# Side-chain changes in a nanobody against a Klebsiella helix-turn-helix regulator

The target is a helix-turn-helix transcriptional regulator from Klebsiella, possibly one domain of it: MNIKPSGELGKKLKSIRVSEGISQSVLSDLTGISISTIKKYESGIIEPGGVTLRRFTTHQSFKKYTLWLMSDETSEAAGQVAPRLNFDEGDTNEH

The starting binder is a nanobody (VHH): QVQLVESGGGLVQAGGSLRLSCAASGFTVSSHWMHWYRQAPGKEREWVAAITSGDGIQHYADSVKGRFTISRDNAKNTVYLQMNSLKPEDTAVYYCNVGRPGPGDGLNWYWGQGTQVTVSS

This is the structural model for those sequences.
Amino acid sequence: MNIKPSGELGKKLKSIRVSEGISQSVLSDLTGISISTIKKYESGIIEPGGVTLRRFTTHQSFKKYTLWLMSDETSEAAGQVAPRLNFDEGDTNEH
Amino acid sequence: QVQLVESGGGLVQAGGSLRLSCAASGFTVSSHWMHWYRQAPGKEREWVAAITSGDGIQHYADSVKGRFTISRDNAKNTVYLQMNSLKPEDTAVYYCNVGRPGPGDGLNWYWGQGTQVTVSS
């Protein structure tokens, strides 16, 4: 049986990248994944494999998304979060 | 709304040091990855360093590792680039940059006007 790419993991990786405000080029530098491969993941042409997923889930800057990436869950107590894609327009000194 | 203002550039001898500042307004610097880029004449803009949201982990391009240090002062809403052991090839306009999520899973990119760094031999 052939399994076609769903694109769901690629969309999640894109959400992580966009939520942190980094370019595909910067992500390539941080993870060692080529820009062309990142583009293919984010467009859904190919699915990320286990090696790619380990690069994210063990990366100091991205491991906080591990639970969400793999299971759609979060845990505040464990420091596990979902990507934040909405920001206040007038983000101020009030924080 | 979002504004980034770089300062601290200048003329310096090779081997010297400079500290660049990026004063931000319209958002909280600790809530976003903050970046330094540079552009030398006739070349494409290249990424130099980043400091992550929250815990402030630093990342560097290979060409500047060990010589440059990115940091931030959350109380002043300001990001810094300490540049040591400067070389003539570090000569460029240095830009502060932030990417913020926009509609449709895109990024809105915000750039400062840049500050010139010139390293003489």

Residues are numbered sequentially along each chain, not by an antibody scheme. All structures and outcomes here are computational predictions about the interface, not measurements.

The site combines helices and loops. In the starting model, the binder's CDR1 and CDR2 face target Glu20, Ile22, Val26, Leu30 and the loop from Gln60 to Phe62. CDR3 lies along target Lys14, Val18 and Gly21 to Ser23, and reaches Leu85 and Phe87.

Each step is compared with the parent, the best design up to that point.

## Step 1: Asp105Leu

The model says Asp105Leu strengthens the interface. In CDR3, Asp105 packs only against target Lys14, whereas leucine also reaches target Ser15 and Leu85. Despite the lysine's charge, this patch appears to reward a nonpolar side chain, which can lie along the lysine's hydrocarbon stem. The variant becomes the parent.

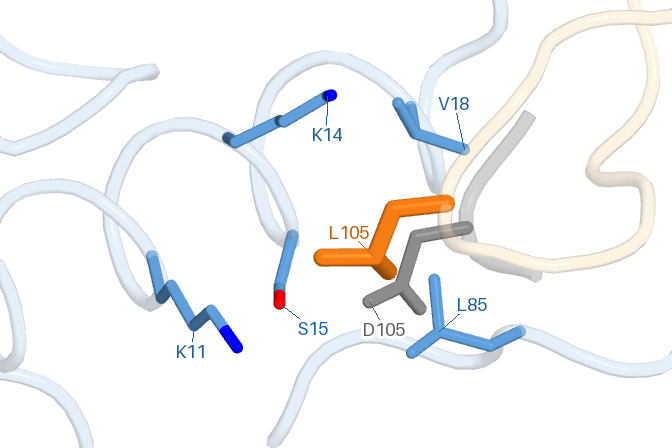
Asp105Leu near target Lys14, Ser15 and Leu85, with the old side chain gray, the new one orange and target residues blue. Here and below, any dashes link polar atoms that lie close in one sampled model; the discussion ignores those that don't recur across predictions.

## Step 2: Trp33Asp/Leu105Asn/Leu107Val

This variant is predicted to bind far more weakly than the parent, and the model cannot place it reliably. In the parent, CDR1's Trp33 hydrogen-bonds to target Glu20 and packs against it, Ile22, Leu30, Ser61 and Phe62. Aspartate would remove that ring and put like charges together. CDR3 also loses both leucines, so no single change can be blamed. The parent stays.

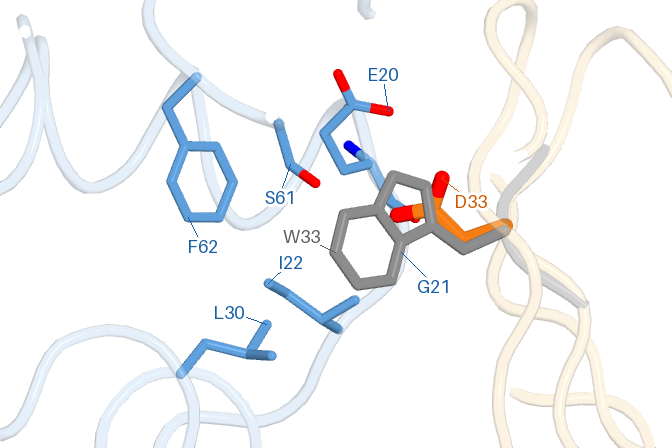
Trp33Asp overlaid on the parent's pose, with target Glu20, Ile22, Leu30 and Phe62.

## Step 3: Gly26Pro

With Gly26Pro, predicted recognition of the target is about the same. Gly26, in CDR1, has no consistent contact in the parent, while proline rests against target Thr92. That peripheral contact seems to add little, and the change is not kept.

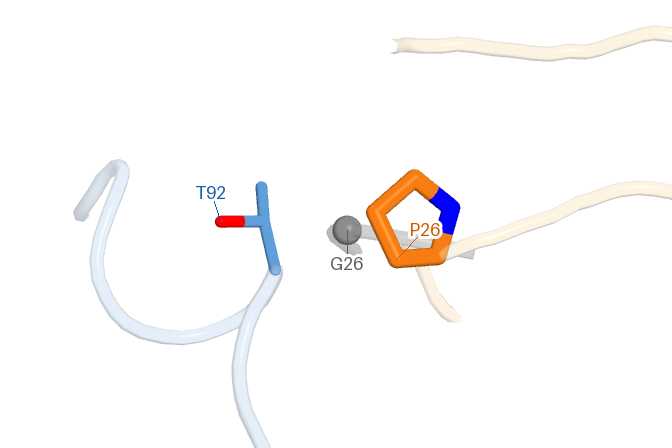
Gly26Pro beside target Thr92.

## Step 4: Phe27His/Ile57Thr/Leu107Phe

Predicted affinity for this variant is far lower, and no dependable pose emerges. In the parent, Phe27 makes no regular target contact, CDR2's Ile57 packs against target Gln60, and Leu107 lies on target Val18 and Gly21. An aromatic ring at 107 may be too bulky, but the other changes could also be responsible. All are discarded.

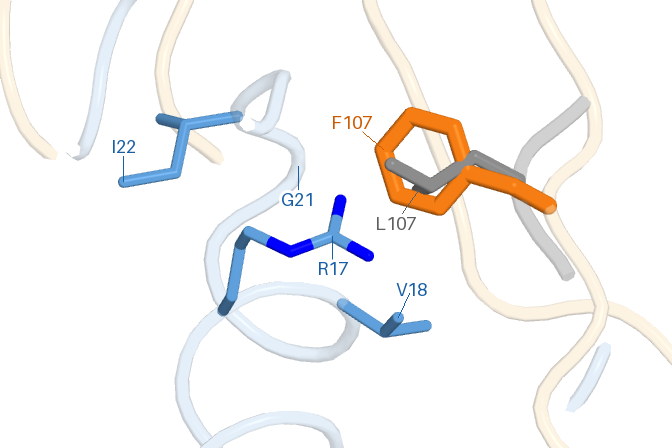
Leu107Phe near target Arg17, Val18, Gly21 and Ile22.

## Step 5: Ser31Thr/Gly99Leu/Leu105Ser

The model says these changes weaken the interface. Position 31, in CDR1, merely grazes target Arg84 instead of Phe87, while Leu99 in CDR3 gains packing on target Gly21 and Ser23. Ser105 trades leucine's packing for a hydrogen bond to target Lys14, and binder Pro101 loses target Leu85. The lost nonpolar contact is a plausible cause, though it is not isolated. The parent stays.

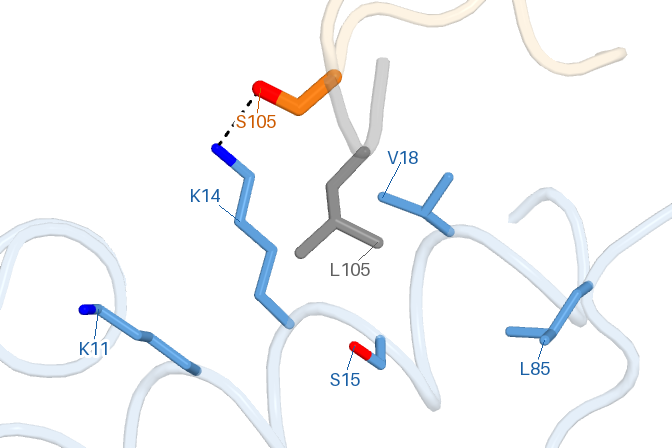
Leu105Ser with target Lys14, Ser15, Val18 and Leu85.

## Step 6: Ser53Ala

The Ser53Ala variant is expected to bind about as well as the parent. Removing this CDR2 hydroxyl removes a hydrogen bond to target Glu20, which alanine only brushes. Elsewhere, binder Leu105 gains target Lys11 and binder Pro101 loses target Phe87. The hydrogen bond appears dispensable, but without a gain, serine stays.

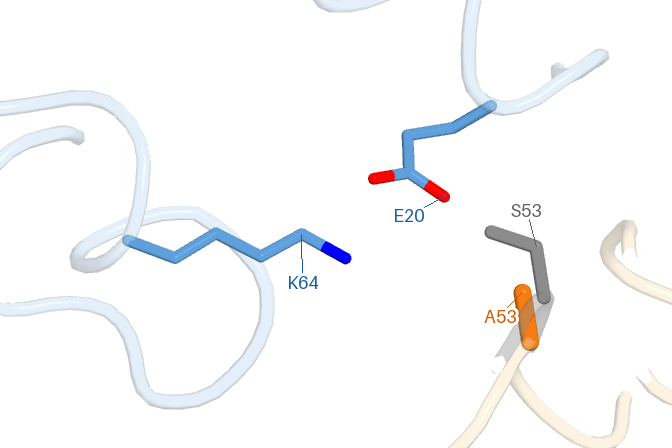
Ser53Ala with target Glu20 and Lys64.

## Step 7: Ile57Val/Gly99Ser/Pro101Lys

In this variant, modelled recognition is poorer. Val57 keeps the contact with target Gln60, and Ser99 sits more closely on target Gly21. Pro101 packs on target Val18, Leu85 and Phe87; lysine exchanges Phe87 for Asp88 and hydrogen-bonds to target Arg84, Asn86 and Asp88.

The pose shifts, with binder His32 also leaving target Phe87 and binder Leu105 leaving target Ser15. New hydrogen bonds must replace bonds to water, so they may not repay the lost packing. The changes are dropped.

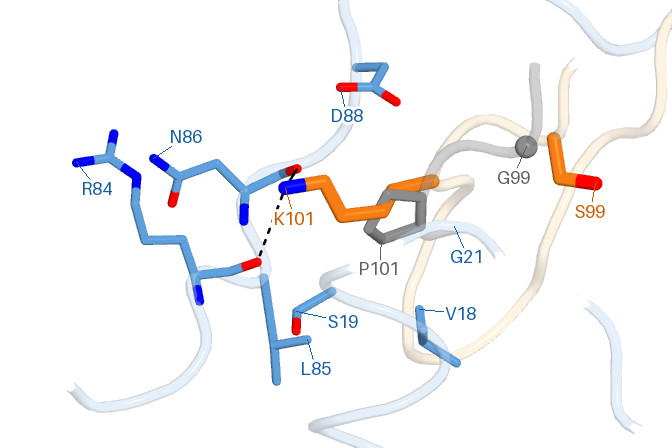
Pro101Lys and Gly99Ser with target Val18, Gly21, Arg84, Asn86 and Asp88.

## Step 8: Ile57Asn/His59Phe/Leu107Gly

Computed affinity falls far below the parent's, and the model finds no convincing placement. The binder's His59, in CDR2, packs on target Leu30 and hydrogen-bonds to target Ser61, a bond phenylalanine cannot make. Asn57 is more polar than the isoleucine facing target Gln60, and Gly107 has no side chain to cover target Val18. Any of these could matter, and none is kept.

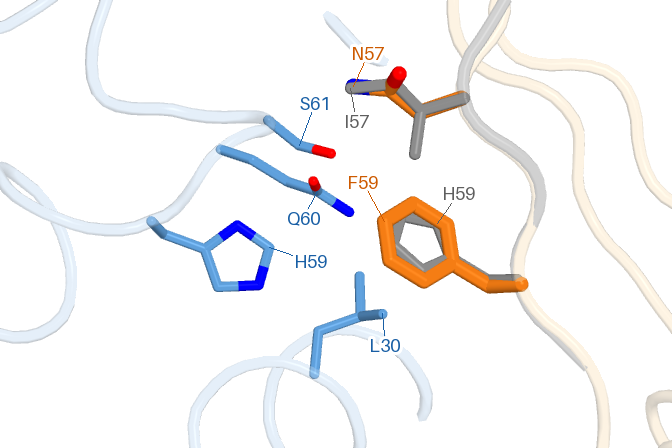
His59Phe and Ile57Asn overlaid on the parent's pose, with target Leu30, His59, Gln60 and Ser61.

## Step 9: Ser53Pro/Arg100Ile/Trp109Asp

The model says this combination weakens the interface. Pro53 loses the hydrogen bond to target Glu20, and Ile100 gives up arginine's packing and backbone hydrogen bond at target Phe87. Trp109, in CDR3, covers target Gly21, Ile22 and Ser23, whereas aspartate makes no lasting contact. Binder Leu107 also loses target Val18. Removing the large ring is a reasonable suspect, but is not tested alone. The parent stays.

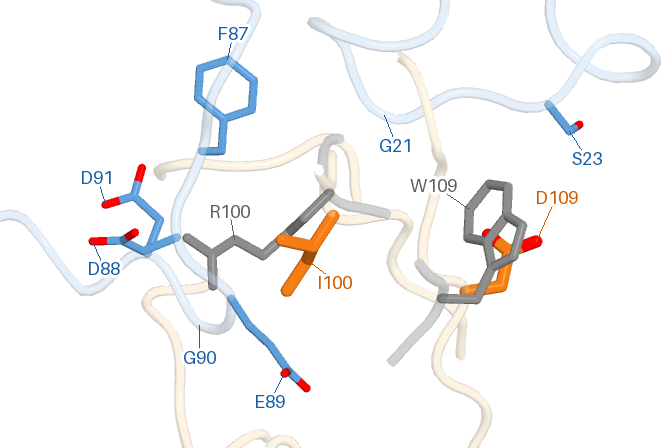
Arg100Ile and Trp109Asp with target Gly21, Ser23, Phe87 and Glu89.

## Step 10: Leu105Trp

The Leu105Trp variant is a weaker predicted binder than the parent. Tryptophan retains target Ser15 and Leu85 but loses Lys14, and added packing between binder His35 and target Val26 does not compensate. Shape seems to matter as well as hydrophobicity, with leucine fitting better than a broad, rigid ring. Leucine stays.

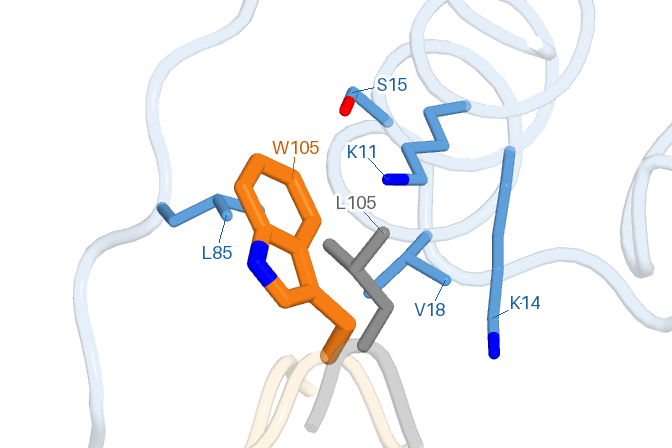
Leu105Trp among target Lys14, Ser15, Val18 and Leu85.

## Step 11: Trp33Leu

With Trp33Leu, predicted recognition is far poorer, and the pose becomes unreliable. Leucine is nonpolar, but it cannot hydrogen-bond to target Glu20 and offers less surface to target Ile22, Leu30 and Phe62. This single change shows how much the model depends on Trp33, which is retained. It also suggests that losing Trp33 could alone account for step 2.

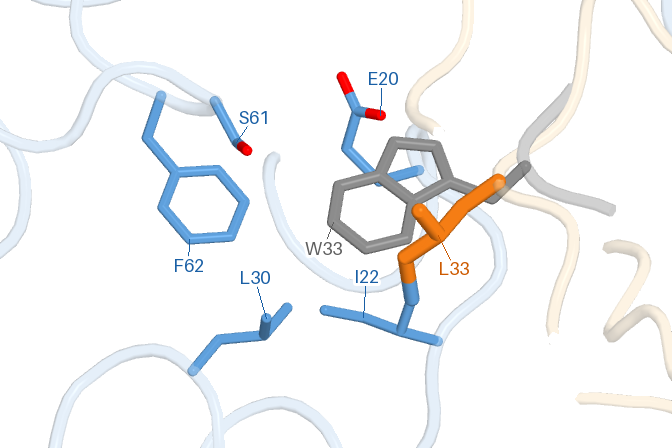
Trp33Leu with target Glu20, Ile22, Leu30, Ser61 and Phe62.

## Step 12: Arg100Ile/Pro103Arg/Leu107Ile

Predicted affinity is higher for this variant. Ile100 lets go of target Phe87, while Arg103, replacing a proline with no consistent contact, forms a salt bridge with target Asp88. Ile107 keeps leucine's contacts with target Val18 and Gly21.

The pose shifts. Binder Gly104 makes a backbone-to-backbone hydrogen bond with target Asn86, and binder Leu105 takes up target Val18 as binder Pro101 leaves it. The gain may come from this resettling of CDR3, but cannot be assigned to one change. All three pass into the new parent.

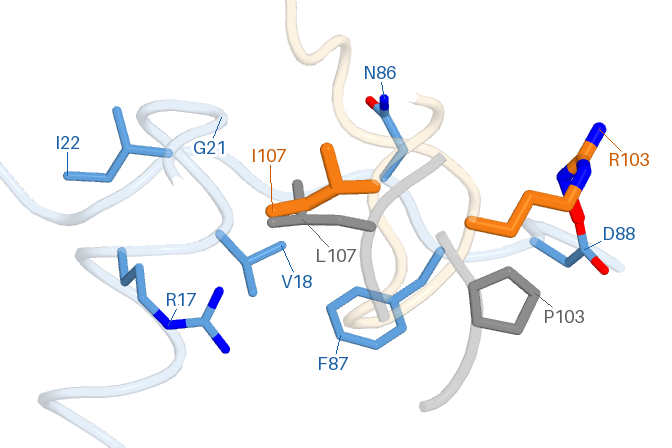
Leu107Ile and Pro103Arg with target Val18, Gly21, Asn86 and Asp88.

## Step 13: Gly106Thr

The model says Gly106Thr strengthens the interface. Both glycine and threonine only skim target Val18, so direct contact does not explain the result. However, the backbone of binder Pro101 gains a hydrogen bond to target Asn86. Threonine allows fewer backbone conformations than glycine and may steady CDR3. This variant becomes the parent.

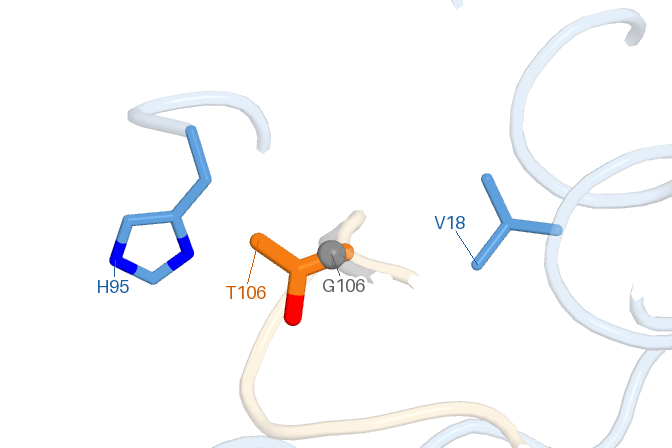
Gly106Thr with target Val18 and His95.

## Step 14: Leu105Ile/Thr106Tyr/Ile107Tyr

This variant is expected to bind far more weakly, and its placement is uncertain. The parent's Leu105 now packs against target Lys14, Ser15, Val18, Leu85 and Phe87, with Thr106 and Ile107 also beside Val18. Isoleucine branches closer to the backbone than leucine, and two tyrosines add considerable bulk, so together they may crowd this surface. The parent stays.

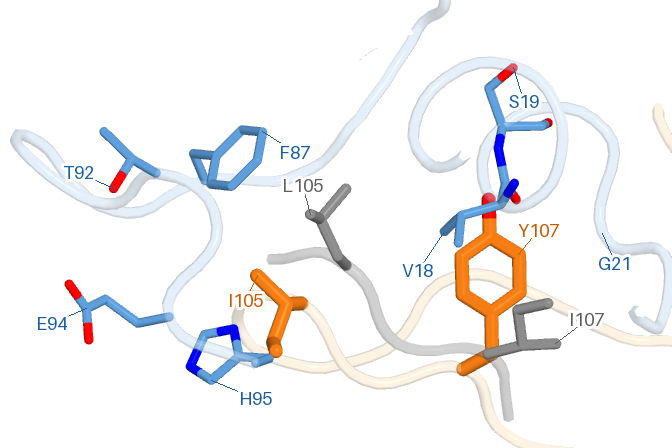
Leu105Ile and Ile107Tyr overlaid on the parent's pose, with target Val18, Ser19, Gly21 and Phe87.

## Step 15: Arg103Lys

With Arg103Lys, computed recognition is essentially unchanged. In the current parent, Arg103 only grazes target Asn86 and Asp88, and lysine grazes just Asn86. The salt bridge of step 12 therefore does not look like a fixed feature. Either basic residue seems acceptable, and arginine stays.

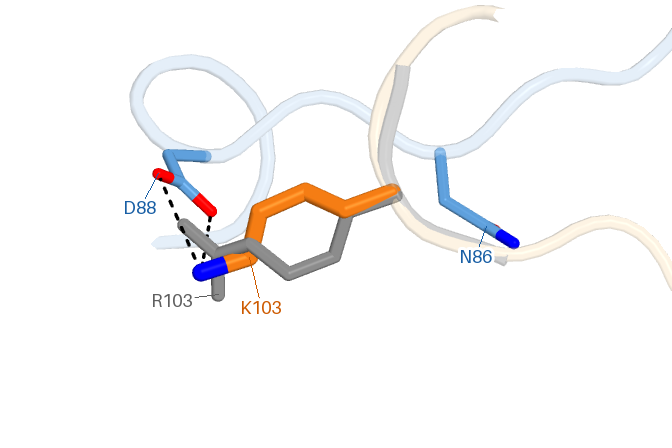
Arg103Lys beside target Asn86 and Asp88.

## Step 16: His35Trp

Modelled affinity is lower for His35Trp. This CDR1 histidine packs on target Val26, and tryptophan adds target Ile22. However, the binder's framework Trp47 trades its packing on target Val26 for a hydrogen bond to target Asp29, and binder Gly104 loses its bond to target Asn86. The larger ring seems to disturb more than it adds, so histidine stays.

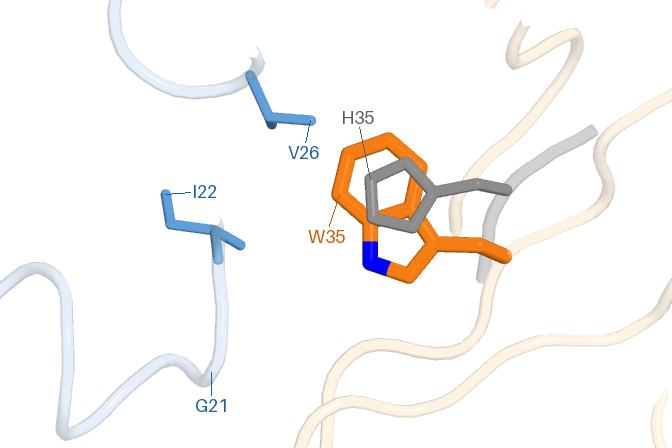
His35Trp with target Gly21, Ile22 and Val26.

## The resulting design

The best design is the one from step 13, carrying Arg100Ile/Pro103Arg/Asp105Leu/Gly106Thr/Leu107Ile, all in CDR3. It is predicted to bind far better than the starting nanobody, and the model is confident of its interface.

Its sequence is: QVQLVESGGGLVQAGGSLRLSCAASGFTVSSHWMHWYRQAPGKEREWVAAITSGDGIQHYADSVKGRFTISRDNAKNTVYLQMNSLKPEDTAVYYCNVGIPGRGLTINWYWGQGTQVTVSS

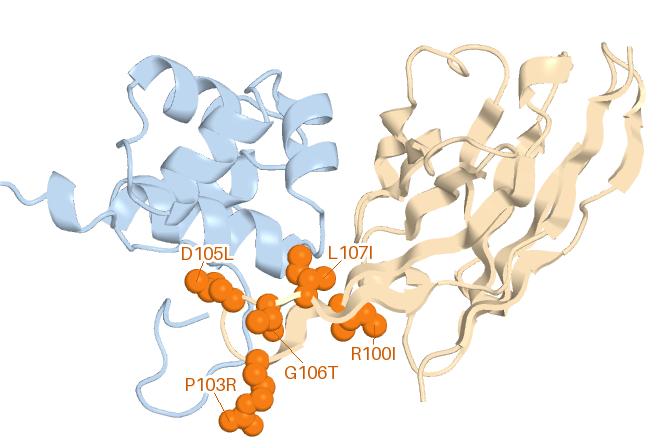
The final complex, with the target pale blue, the binder pale orange and side chains that differ from the start as orange spheres.

## What this target wants from a binder

The predictions favor tryptophan at binder position 33, where one side chain can hydrogen-bond to target Glu20 and cover Ile22, Leu30 and Phe62. Around it, binder His35 and Trp47 meet target Val26, binder Ile57 meets target Gln60, and binder His59 meets target Leu30 and Ser61. Binder Ser53 also bonds to target Glu20, but alanine does about as well.

In CDR3, the predictions favor leucine at 105, between the target's Lys14–Val18 helix and its Leu85–Phe87 loop. The best design also has Ile107 over target Val18 and Gly21, and Trp109 against target Ile22 and Ser23, though neither position is varied alone. Threonine is preferred to glycine at 106, perhaps because it helps the binder's backbone at 101, 102 and 104 hydrogen-bond to target Asn86.

The clearest things to avoid are losing Trp33, placing tryptophan at 35 or 105, and returning to aspartate at 105. Aromatic residues at 107, and polar residues at 57 or 109, appear only in unfavorable combinations, so they are suspect without being individually ruled out. Overall, the models favor well-fitted nonpolar packing over simply adding bulk or hydrogen bonds.